# Mutations in a nanobody against an Encephalitozoon cuniculi thioredoxin-like protein

Target, an E. cuniculi protein resembling H-type thioredoxin: MPIIVRSCNGMSMDEIKAKVKEAGRPVLLKFSSERCAPCEDLKEKLAQYETDLQVNIFDLCRTRTASYVELWDKFYITAFPTIVLVDEDMNEMQSSEDSAGQAGPYRMSGSNIKKFDELIKRHKHLFE

Starting nanobody (VHH): EVQLVESGGGLVQAGGSLRLSCVASGITVSTSTLAWYRQPPGNERDWVATIRGDVANYADSVKGRFTVSRDNAKNTLYLQMNSLEPEDTATYYCWDFMNNIWGQGTLVTVSS

Predicted complex (target, then binder):
């Protein structure tokens, strides 16, 4: 099944938080920008990506009139594209103290679709 | 106006080293979030490394081999590339996160 990617263009911070909460499960935040070749490359690769998992992506794309500085600061975003796995309250997922092994990473940067595949499969229990 | 100018590219043997420079004007390198991207022949441009404050982050493919640094007196960002592989062949670009400004690029060719 194709992944559903939802644009956040035109939404306030409160609206974004509400939409993420409505998912009722962890989601991916994708930080991107206009005039960003690797962002377009990842977007095209994601459009062709198929999975049995329930993966929701919220796209936070910088434009001339849209920026997400508060979220860039909150998630320490320093490269585009960057994908971050967050809970329904928009906090980056973290390893449980009960984990027997390393559960991370919970993010990726760059346009490598193989890294994206590894990210969702590592955390597949969150998307079932 | 913000300008970024890369230099230091060239031909190097596999296993070799090379240092790229990105000279900035219109911004202060020490307080900027700056990154290196690369575009291999026939492929799209992709992220290599970023420096913000005293913290640098690297793509997995270059971690341990590449190092980002600055010279604040020269307002210059560096990419030190060690243990080069043919897969590192690309045009390397400097990028300013906040202003979304790219340099013109410098070509690195790694021969086997």
């Amino acid at each position: 099944m194709p992944i559903i990617v939802r644009s956040c263009n035109g939404m306030s911070m409160d609206e974004i938080k509400a939409k993420v909460k409505e998912a009722g499960r962890p989601v991916l935040l994708k930080f991107s920008s206009e005039r960003c070749a690797p962002c377009e490359d990842l977007k095209e690769k994601l459009a062709q990506y198929e999975t049995d998992l329930q993966v929701n992506i919220f796209d936070l794309c910088r434009t001339r009139t849209a920026s997400y500085v508060e979220l860039w600061d909150k998630f320490y975003i320093t490269a585009f594209p960057t994908i971050v796995l967050v809970d329904e309250d928009m906090n980056e997922m973290q390893s449980s103290e009960d984990s027997a092994g390393q559960a991370g990473p919970y993010r990726m940067s760059g346009s490598n679709i193989k890294k994206f595949d590894e990210l969702i499969k590592r955390h597949k229990h969150l998307f079932e | 106006e913000v300008q970024l100018v890369e230099s230091g590219g060239g031909l190097v043997q596999a296993g070799g080293s090379l240092r790229l420079s990105c000279v900035a004007s219109g911004i202060t390198v020490s307080t900027s979030t700056l990154a290196w991207y690369r575009q291999p022949p026939g492929n799209e441009r992709d992220w290599v490394a970023t420096i913000r404050g005293d913290v640098a982050n690297y793509a997995d493919s270059v971690k341990g081999r590449f190092t980002v640094s600055r010279d604040n007196a020269k307002n210059t960002l560096y990419l030190q590339m060690n243990s080069l592989e043919p897969e590192d062949t690309a045009t390397y670009y400097c990028w300013d996160f906040m202003n979304n400004i790219w340099g013109q690029g410098t070509l690195v060719t790694v021969s086997s």

Residues are numbered sequentially along each chain, without an antibody scheme. All structures and binding outcomes were computed, and none was tested experimentally.

The site centred on the target's loop from Ile77 to Phe80. Binder Phe97, in CDR3, lay against this loop and target Trp72, while binder Tyr37 and Thr50 hydrogen-bonded to the loop's backbone. On one flank, Arg52 in CDR2 formed a salt bridge with target Asp73. On another, Asn100 in CDR3 met target Glu34 and Arg62. Each design was made from the running best, initially the starting nanobody, and compared with it.

## Design 1: Asp52 and Pro55

With aspartate in place of Arg52 and proline in place of Val55, the binder's predicted grip loosened greatly. Arg52 had paired with target Asp73 and touched Tyr76 and Thr78, while Val55 only grazed Tyr76. The variant could not be placed reliably. Aspartate may have repelled Asp73, and proline may have distorted CDR2.

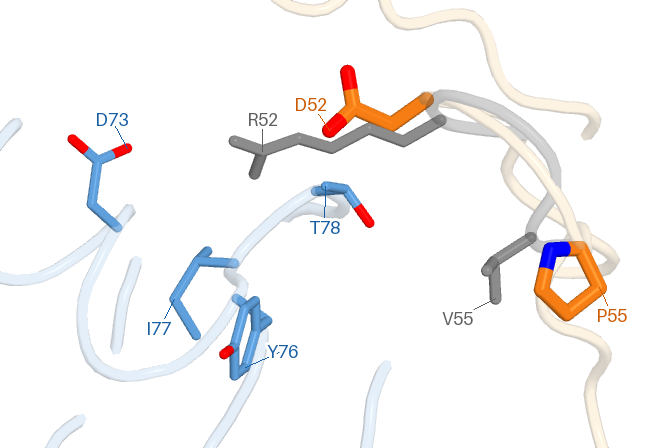
Aspartate in place of Arg52 and proline in place of Val55 near target Asp73 and Tyr76, with old side chains gray, new ones orange and target residues blue. These views use one predicted model apiece and draw its polar contacts as dashes; the discussion ignores those that don't recur across predictions.

## Design 2: Met52 and Ser100

With methionine in place of Arg52 and serine in place of Asn100, the nanobody was predicted to bind more weakly. No dependable complex emerged. Methionine lacks the charge that paired Arg52 with target Asp73, and serine may have been too short to keep Asn100's hydrogen bond to the backbone of target Glu34.

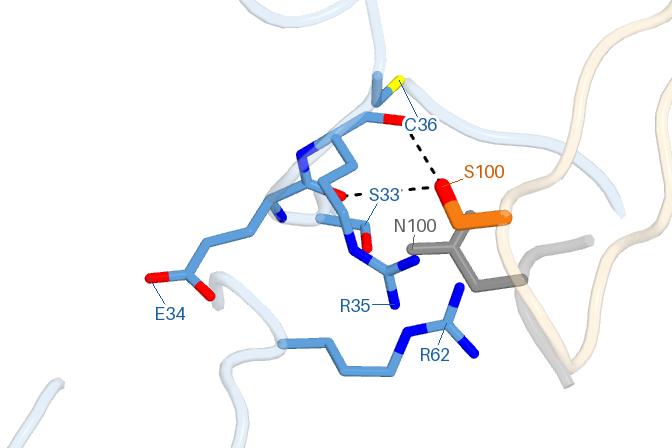
Serine in place of Asn100, near target Glu34, Arg35 and Arg62.

## Design 3: Phe95, Lys99 and Trp100

Once it had phenylalanine in place of Trp95, lysine in place of Asn99 and tryptophan in place of Asn100, the nanobody became a much weaker predicted binder. Trp95 had rested on target Phe80, and Asn100 on target Arg62; Asn99 had no lasting contact. The new arrangement was uncertain, but redistributing bulk within CDR3 may have spoiled its fit.

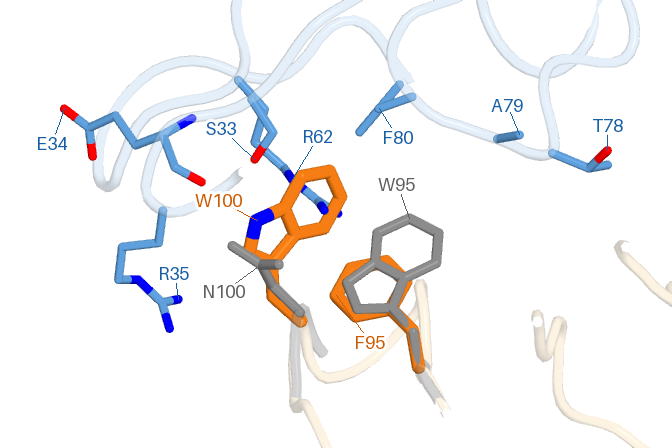
Tryptophan in place of Asn100 and phenylalanine in place of Trp95, overlaid on the earlier pose near target Arg62 and Phe80.

## Design 4: Asn50, Gln98 and His100

Asparagine in place of Thr50, glutamine in place of Met98 and histidine in place of Asn100 shifted predicted binding very unfavorably. Thr50 and Asn100 had hydrogen-bonded to the target backbone at Thr78 and Glu34, while Met98 only brushed target Arg62. Such bonds depend on precise reach, which other polar side chains may have lacked, though no reliable structure confirmed this.

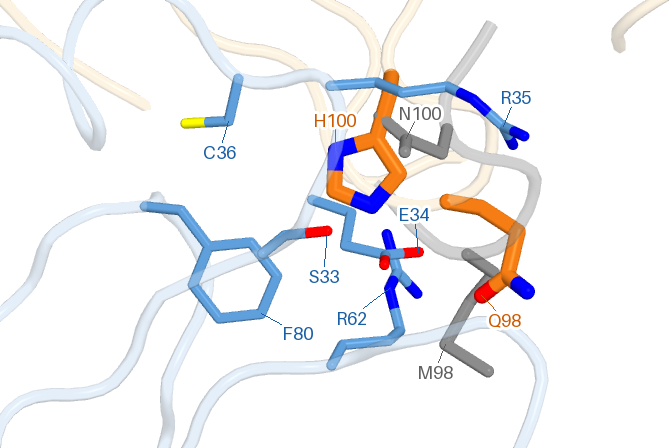
Histidine in place of Asn100 and glutamine in place of Met98, near target Glu34, Arg62 and Phe80.

## Design 5: Gln52 and Tyr97

Glutamine in place of Arg52, with tyrosine in place of Phe97, was highly unfavorable for predicted binding. Phe97 had nestled among target Trp72, Ile77, Thr78 and Phe80, a largely nonpolar patch where a hydroxyl could be costly to bury. Neutral glutamine could not keep the salt bridge to target Asp73. The variant's own contacts were unresolved.

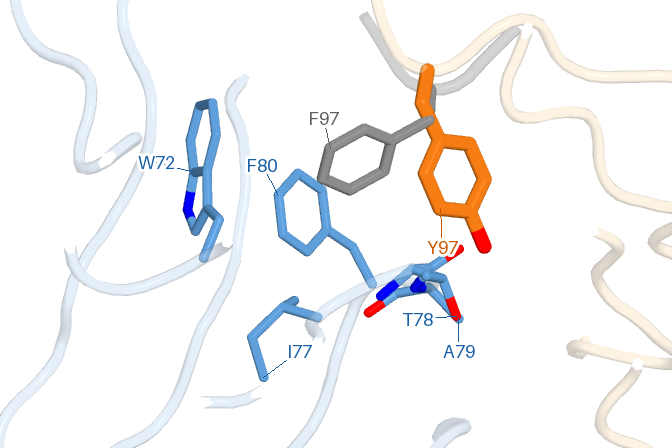
Tyrosine in place of Phe97, overlaid on the earlier pose near target Trp72, Ile77 and Phe80.

## Design 6: Leu55 and Leu100

For this binder, leucine in place of both Val55 and Asn100 greatly helped predicted binding. Leu100 gave up the hydrogen bond to target Glu34 and lay against target Arg35, Arg62 and Thr63. Arginine's charged tip sits on a hydrocarbon stem, so even this polar patch could plausibly suit leucine. Leu55 made no lasting contact, which pointed to position 100 without isolating it.

Elsewhere, binder Arg45 gained contact with target Ala37 and Pro38, and binder Trp47 hydrogen-bonded to the backbone of target Thr78. Binder Thr33 let go of Thr78, and binder Asp46 of target Gly110 and Ser111. This design became the running best.

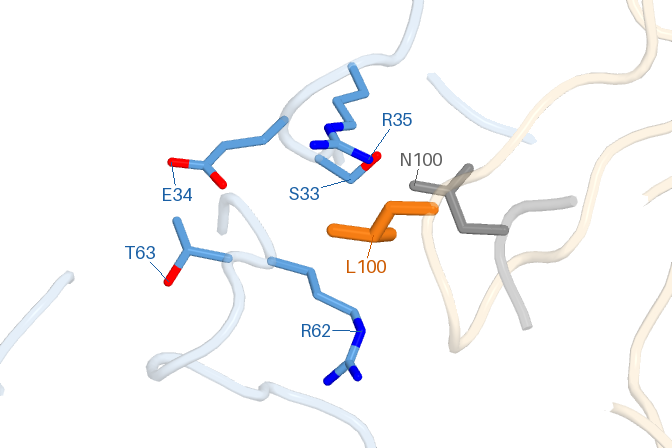
Leucine in place of Asn100, near target Arg35, Arg62 and Thr63.

## Design 7: Glu52 and Val97

With glutamate in place of Arg52 and valine in place of Phe97, the modelled grip loosened sharply. No trustworthy placement was found. Glutamate reversed the charge that had complemented target Asp73, and valine was probably too small to cover target Thr78, Ala79 and Phe80 as the ring had.

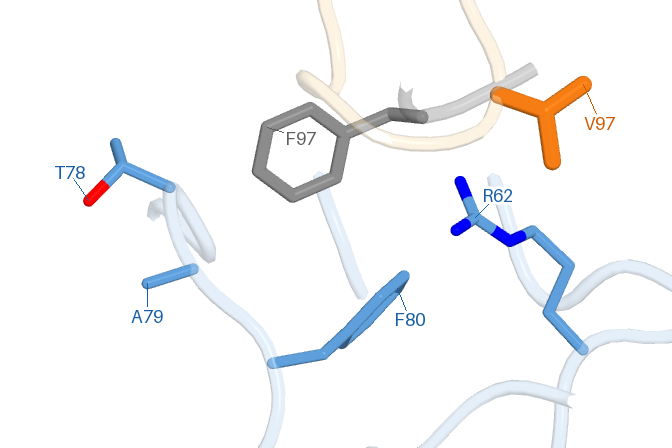
Valine in place of Phe97, near target Thr78, Ala79 and Phe80.

## Design 8: Tyr52, Arg99 and Asp100

With tyrosine in place of Arg52, arginine in place of Asn99 and aspartate in place of Leu100, the nanobody was predicted to bind far more weakly. Asp100 formed salt bridges with target Arg35 and Arg62, but Tyr52 traded the bridge to target Asp73 for contact with Thr78, and Arg99 found no steady partner. The binder shifted, losing its Glu44 bridge to target Lys45 and its Arg45 contacts. The new charge pairs evidently did not offset the losses.

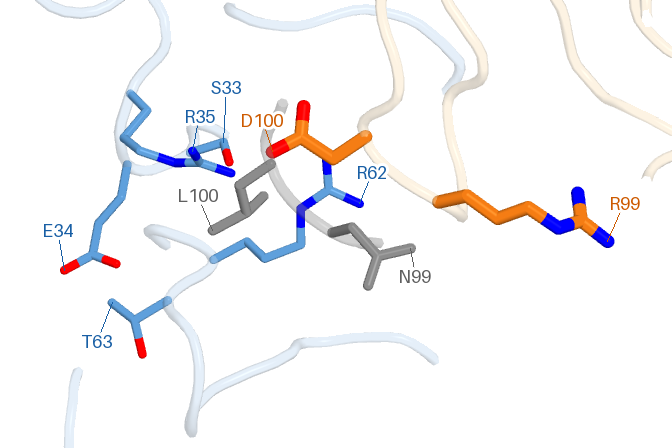
Aspartate in place of Leu100 and arginine in place of Asn99, near target Arg35 and Arg62.

## Design 9: Asp57, Trp98 and Asp100

Once aspartate stood in place of both Asn57 and Leu100, and tryptophan in place of Met98, the nanobody became a far weaker predicted binder. Position 57 lost its contacts with target Tyr76 and Thr78. Trp98 still touched target Val69 and Trp72 but lacked Met98's backbone hydrogen bond to target Arg62. Asp100 paired with Arg62 while losing target Arg35 and Thr63, suggesting that a salt bridge was a poor exchange for broader packing.

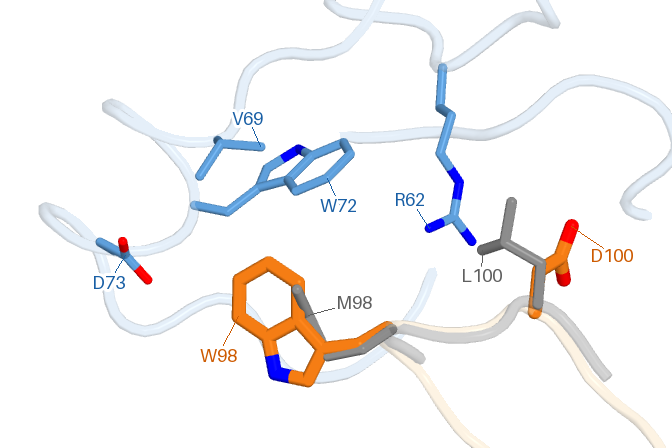
Aspartate in place of Leu100 and tryptophan in place of Met98 near target Arg62, Val69 and Trp72, with the old binder overlaid on the new pose.

## Design 10: Arg50 and Phe100

Arginine in place of Thr50 and phenylalanine in place of Leu100, put into the running best, shifted modelled binding very unfavorably. Thr50 had fitted against target Thr78, and Leu100 against target Arg35, Arg62 and Thr63. Both replacements were larger and may have crowded these sites, although the resulting geometry was uncertain.

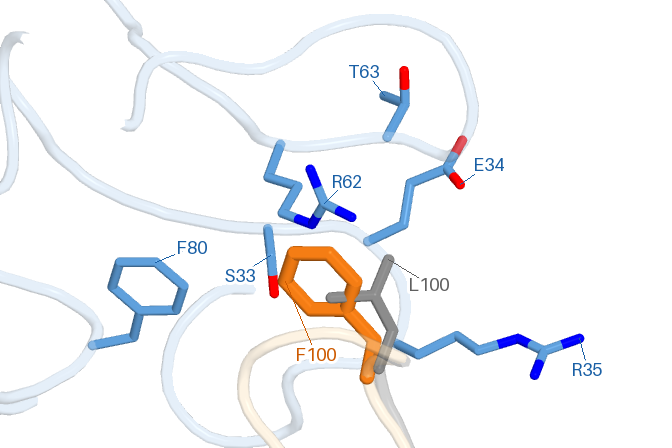
Phenylalanine in place of Leu100, overlaid on the earlier pose near target Arg35, Arg62 and Thr63.

## Design 11: Gly52, Tyr97 and Pro100

Glycine in place of Arg52, tyrosine in place of Phe97 and proline in place of Leu100 were together strongly unfavorable for predicted binding. No convincing complex formed. Glycine removed the partner of target Asp73, tyrosine made the ring beside target Phe80 more polar, and proline may have bent CDR3.

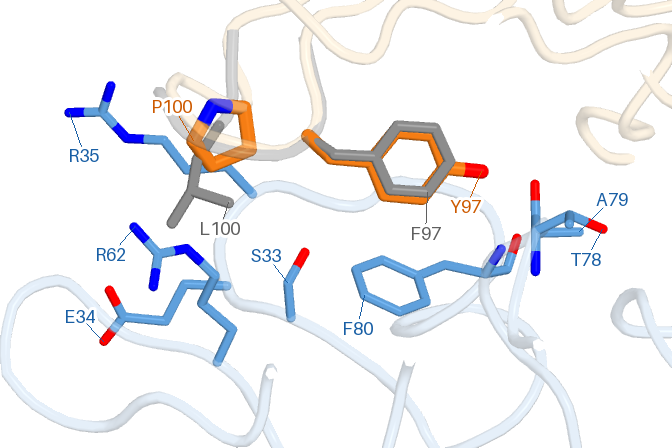
Tyrosine in place of Phe97 and proline in place of Leu100, overlaid on the earlier pose near target Arg35, Arg62 and Phe80.

## Design 12: Gly54, Ile56 and Ile100

Glycine in place of Asp54, with isoleucine in place of both Ala56 and Leu100, helped predicted binding. Ile100 kept leucine's contacts with target Arg35, Arg62 and Thr63 and added Glu34. Binder Trp95 also reached target Ser33, and binder Phe97 regained target Trp72. Branching closer to the backbone may have suited the patch, though Gly54 and Ile56, neither in steady contact, could have acted through the shape of CDR2. This design became the running best.

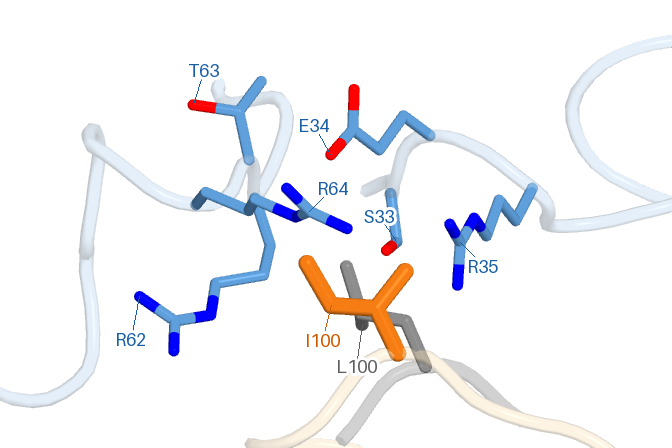
Isoleucine in place of Leu100, near target Glu34, Arg35, Arg62 and Thr63.

## Design 13: Gln52 and Val57

With glutamine in place of Arg52 and valine in place of Asn57, the predicted grip loosened markedly. Arg52 had bridged to target Asp73, and Asn57 had leaned on target Thr78. The variant had no well-defined position, so loss of the charge pair was only a plausible cause.

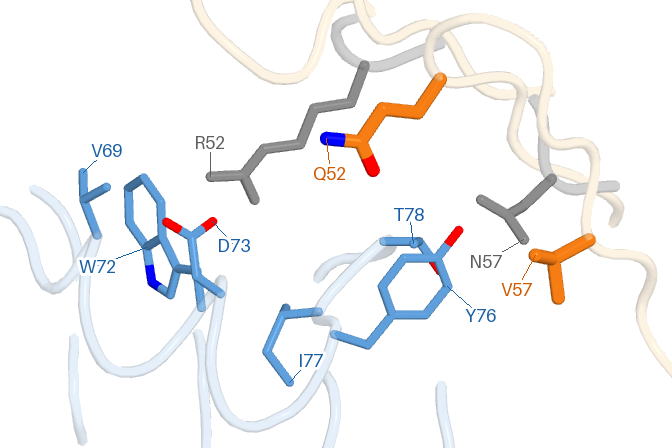
Glutamine in place of Arg52 and valine in place of Asn57, near target Asp73, Tyr76 and Thr78.

## Design 14: Arg55 and Arg99

With arginine in place of both Leu55 and Asn99, the nanobody was expected to bind more weakly. Neither position touched the target consistently before or after, so the contacts did not explain the decline.

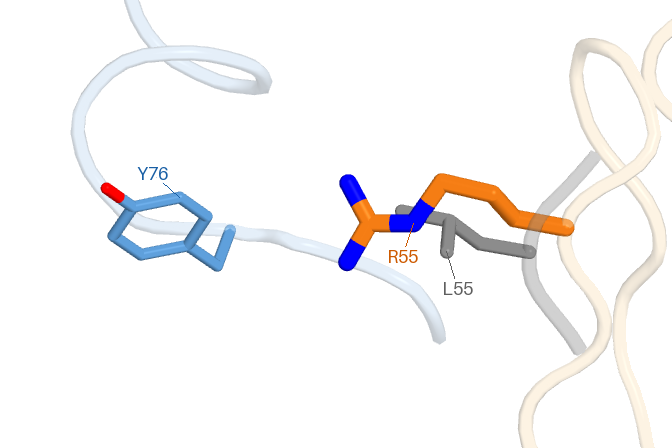
Arginine in place of Leu55, with target Tyr76.

## Design 15: Pro52, Asp57 and Met100

Once given proline in place of Arg52, aspartate in place of Asn57 and methionine in place of Ile100, the nanobody became a much weaker predicted binder. Its placement was unreliable. Proline could not pair with target Asp73, aspartate added charge where Asn57 had met target Thr78, and flexible methionine may have fitted the target's arginines less snugly than isoleucine.

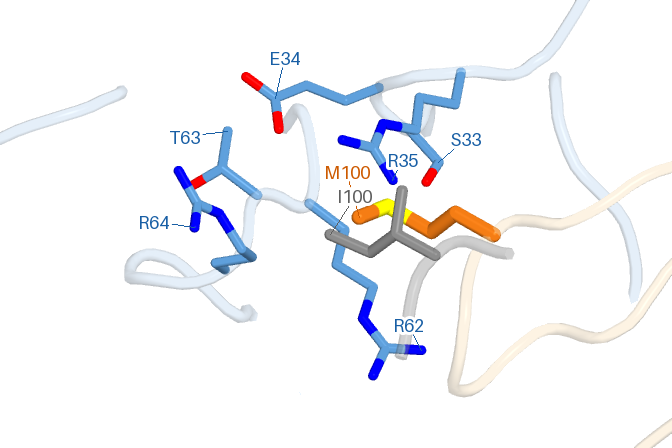
Methionine in place of Ile100, near target Glu34, Arg35 and Arg62.

## Design 16: Lys52, Arg95 and Arg97

Lysine in place of Arg52, with arginine in place of both Trp95 and Phe97, shifted computed binding very unfavorably. Trp95 had covered target Ser33, Arg35 and Cys36, and Phe97 the patch around target Trp72 and Phe80. No credible pose remained. Lysine preserved the charge at 52, so exchanging two aromatic side chains for cations seemed the likelier cause.

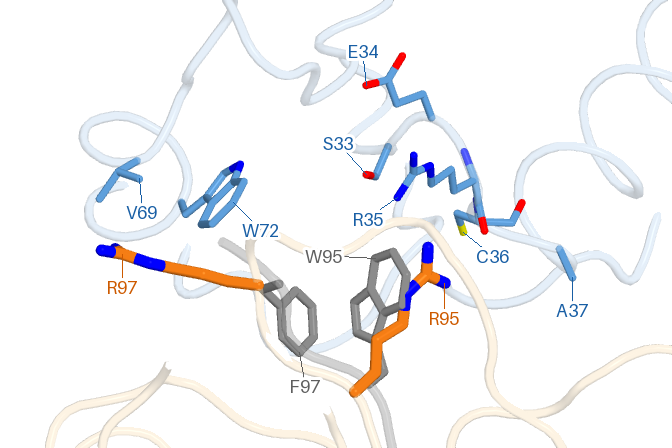
Arginine in place of Trp95 and Phe97, overlaid on the earlier pose near target Arg35, Cys36 and Trp72.

## Design 17: Asn52 and Val100

Asparagine in place of Arg52, with valine in place of Ile100, was very unfavorable for modelled binding. The new contacts could not be established. Asparagine offered no salt bridge to target Asp73, and valine, one carbon smaller than isoleucine, may have covered less of target Glu34, Arg35, Arg62 and Thr63.

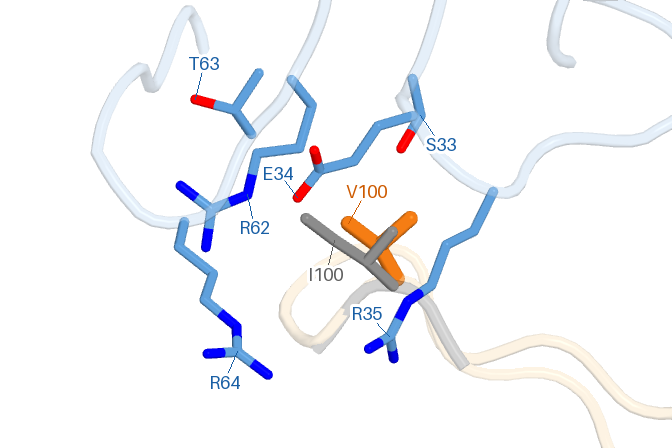
Valine in place of Ile100, overlaid on the earlier pose near target Arg35, Arg62 and Thr63.

## Design 18: Trp57, Met97 and Tyr100

Tryptophan in place of Asn57, methionine in place of Phe97 and tyrosine in place of Ile100 severely hindered predicted binding. The complex was poorly defined. Large rings may have crowded target Thr78 and the Arg35 patch, while methionine lacked the flat face that Phe97 had offered target Trp72 and Phe80.

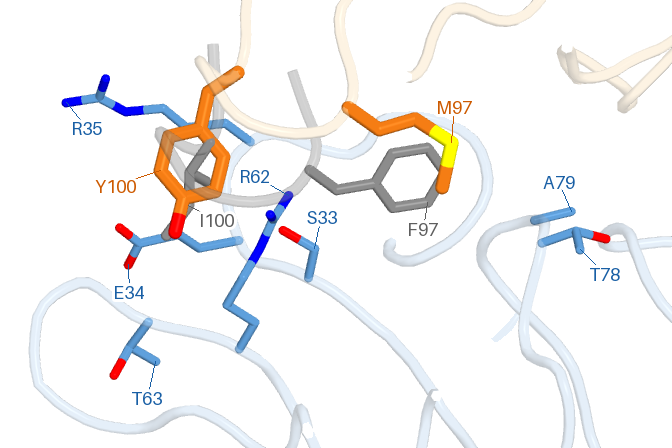
Tyrosine in place of Ile100 and methionine in place of Phe97, near target Arg35, Arg62 and Thr78.

## Design 19: Tyr57 and Leu97

With tyrosine in place of Asn57 and leucine in place of Phe97, the computed grip loosened greatly. No dependable structure resulted. Leucine may not have matched the ring's coverage of target Trp72 and Phe80, or tyrosine may have been too bulky beside target Thr78.

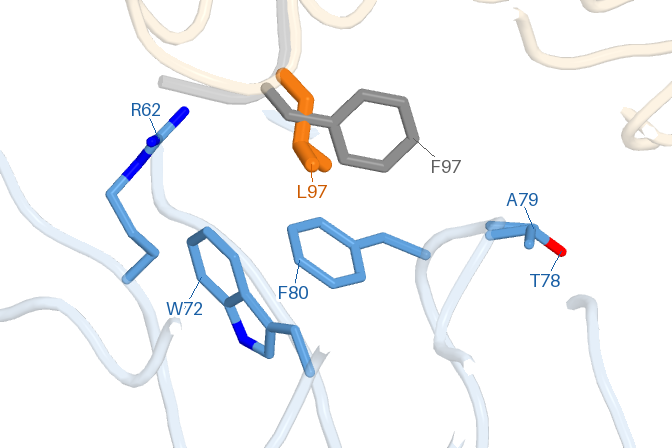
Leucine in place of Phe97, near target Trp72, Thr78 and Phe80.

## The final design and what the target favored

Design 12 was the best overall: EVQLVESGGGLVQAGGSLRLSCVASGITVSTSTLAWYRQPPGNERDWVATIRGGLINYADSVKGRFTVSRDNAKNTLYLQMNSLEPEDTATYYCWDFMNIIWGQGTLVTVSS

It carried glycine in place of Asp54, leucine in place of Val55, and isoleucine in place of both Ala56 and Asn100. Its interface was modelled with confidence, and its predicted binding was far better than the starting nanobody's.

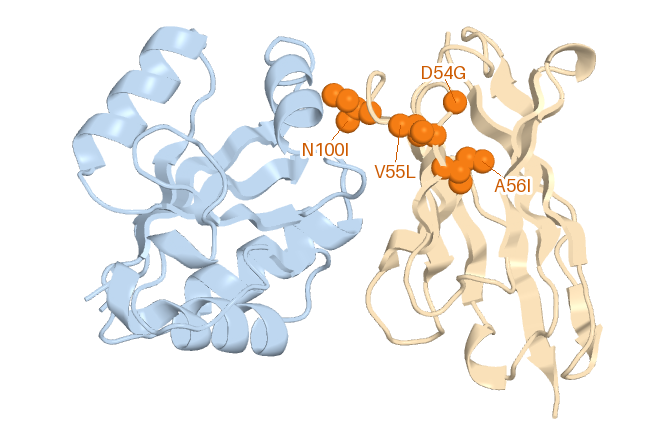
The final complex, with the target pale blue, the binder pale orange and the side chains that differ from the start as orange spheres.

The predictions favored a medium-sized, branched, nonpolar side chain at binder position 100, isoleucine or leucine, against target Arg35, Arg62 and Thr63. In the rest of CDR3, they favored keeping aromatic Trp95 by target Cys36, Phe97 against target Trp72 and Phe80, and nonpolar Met98 on target Val69 and Trp72. In CDR2, they favored Arg52 opposite target Asp73, with small, polar Thr50 and Asn57 beside target Thr78. The binder's framework completed the interface through Tyr37, Glu44, Arg45, Trp47 and Trp102, none of which was varied.

The predictions argued against replacing Arg52 or Phe97, even conservatively, against adding bulk at 50 or 57, and against aspartate or aromatic rings at 100. Because every design combined mutations, these preferences were inferred from recurring patterns, and no single mutation's effect was isolated.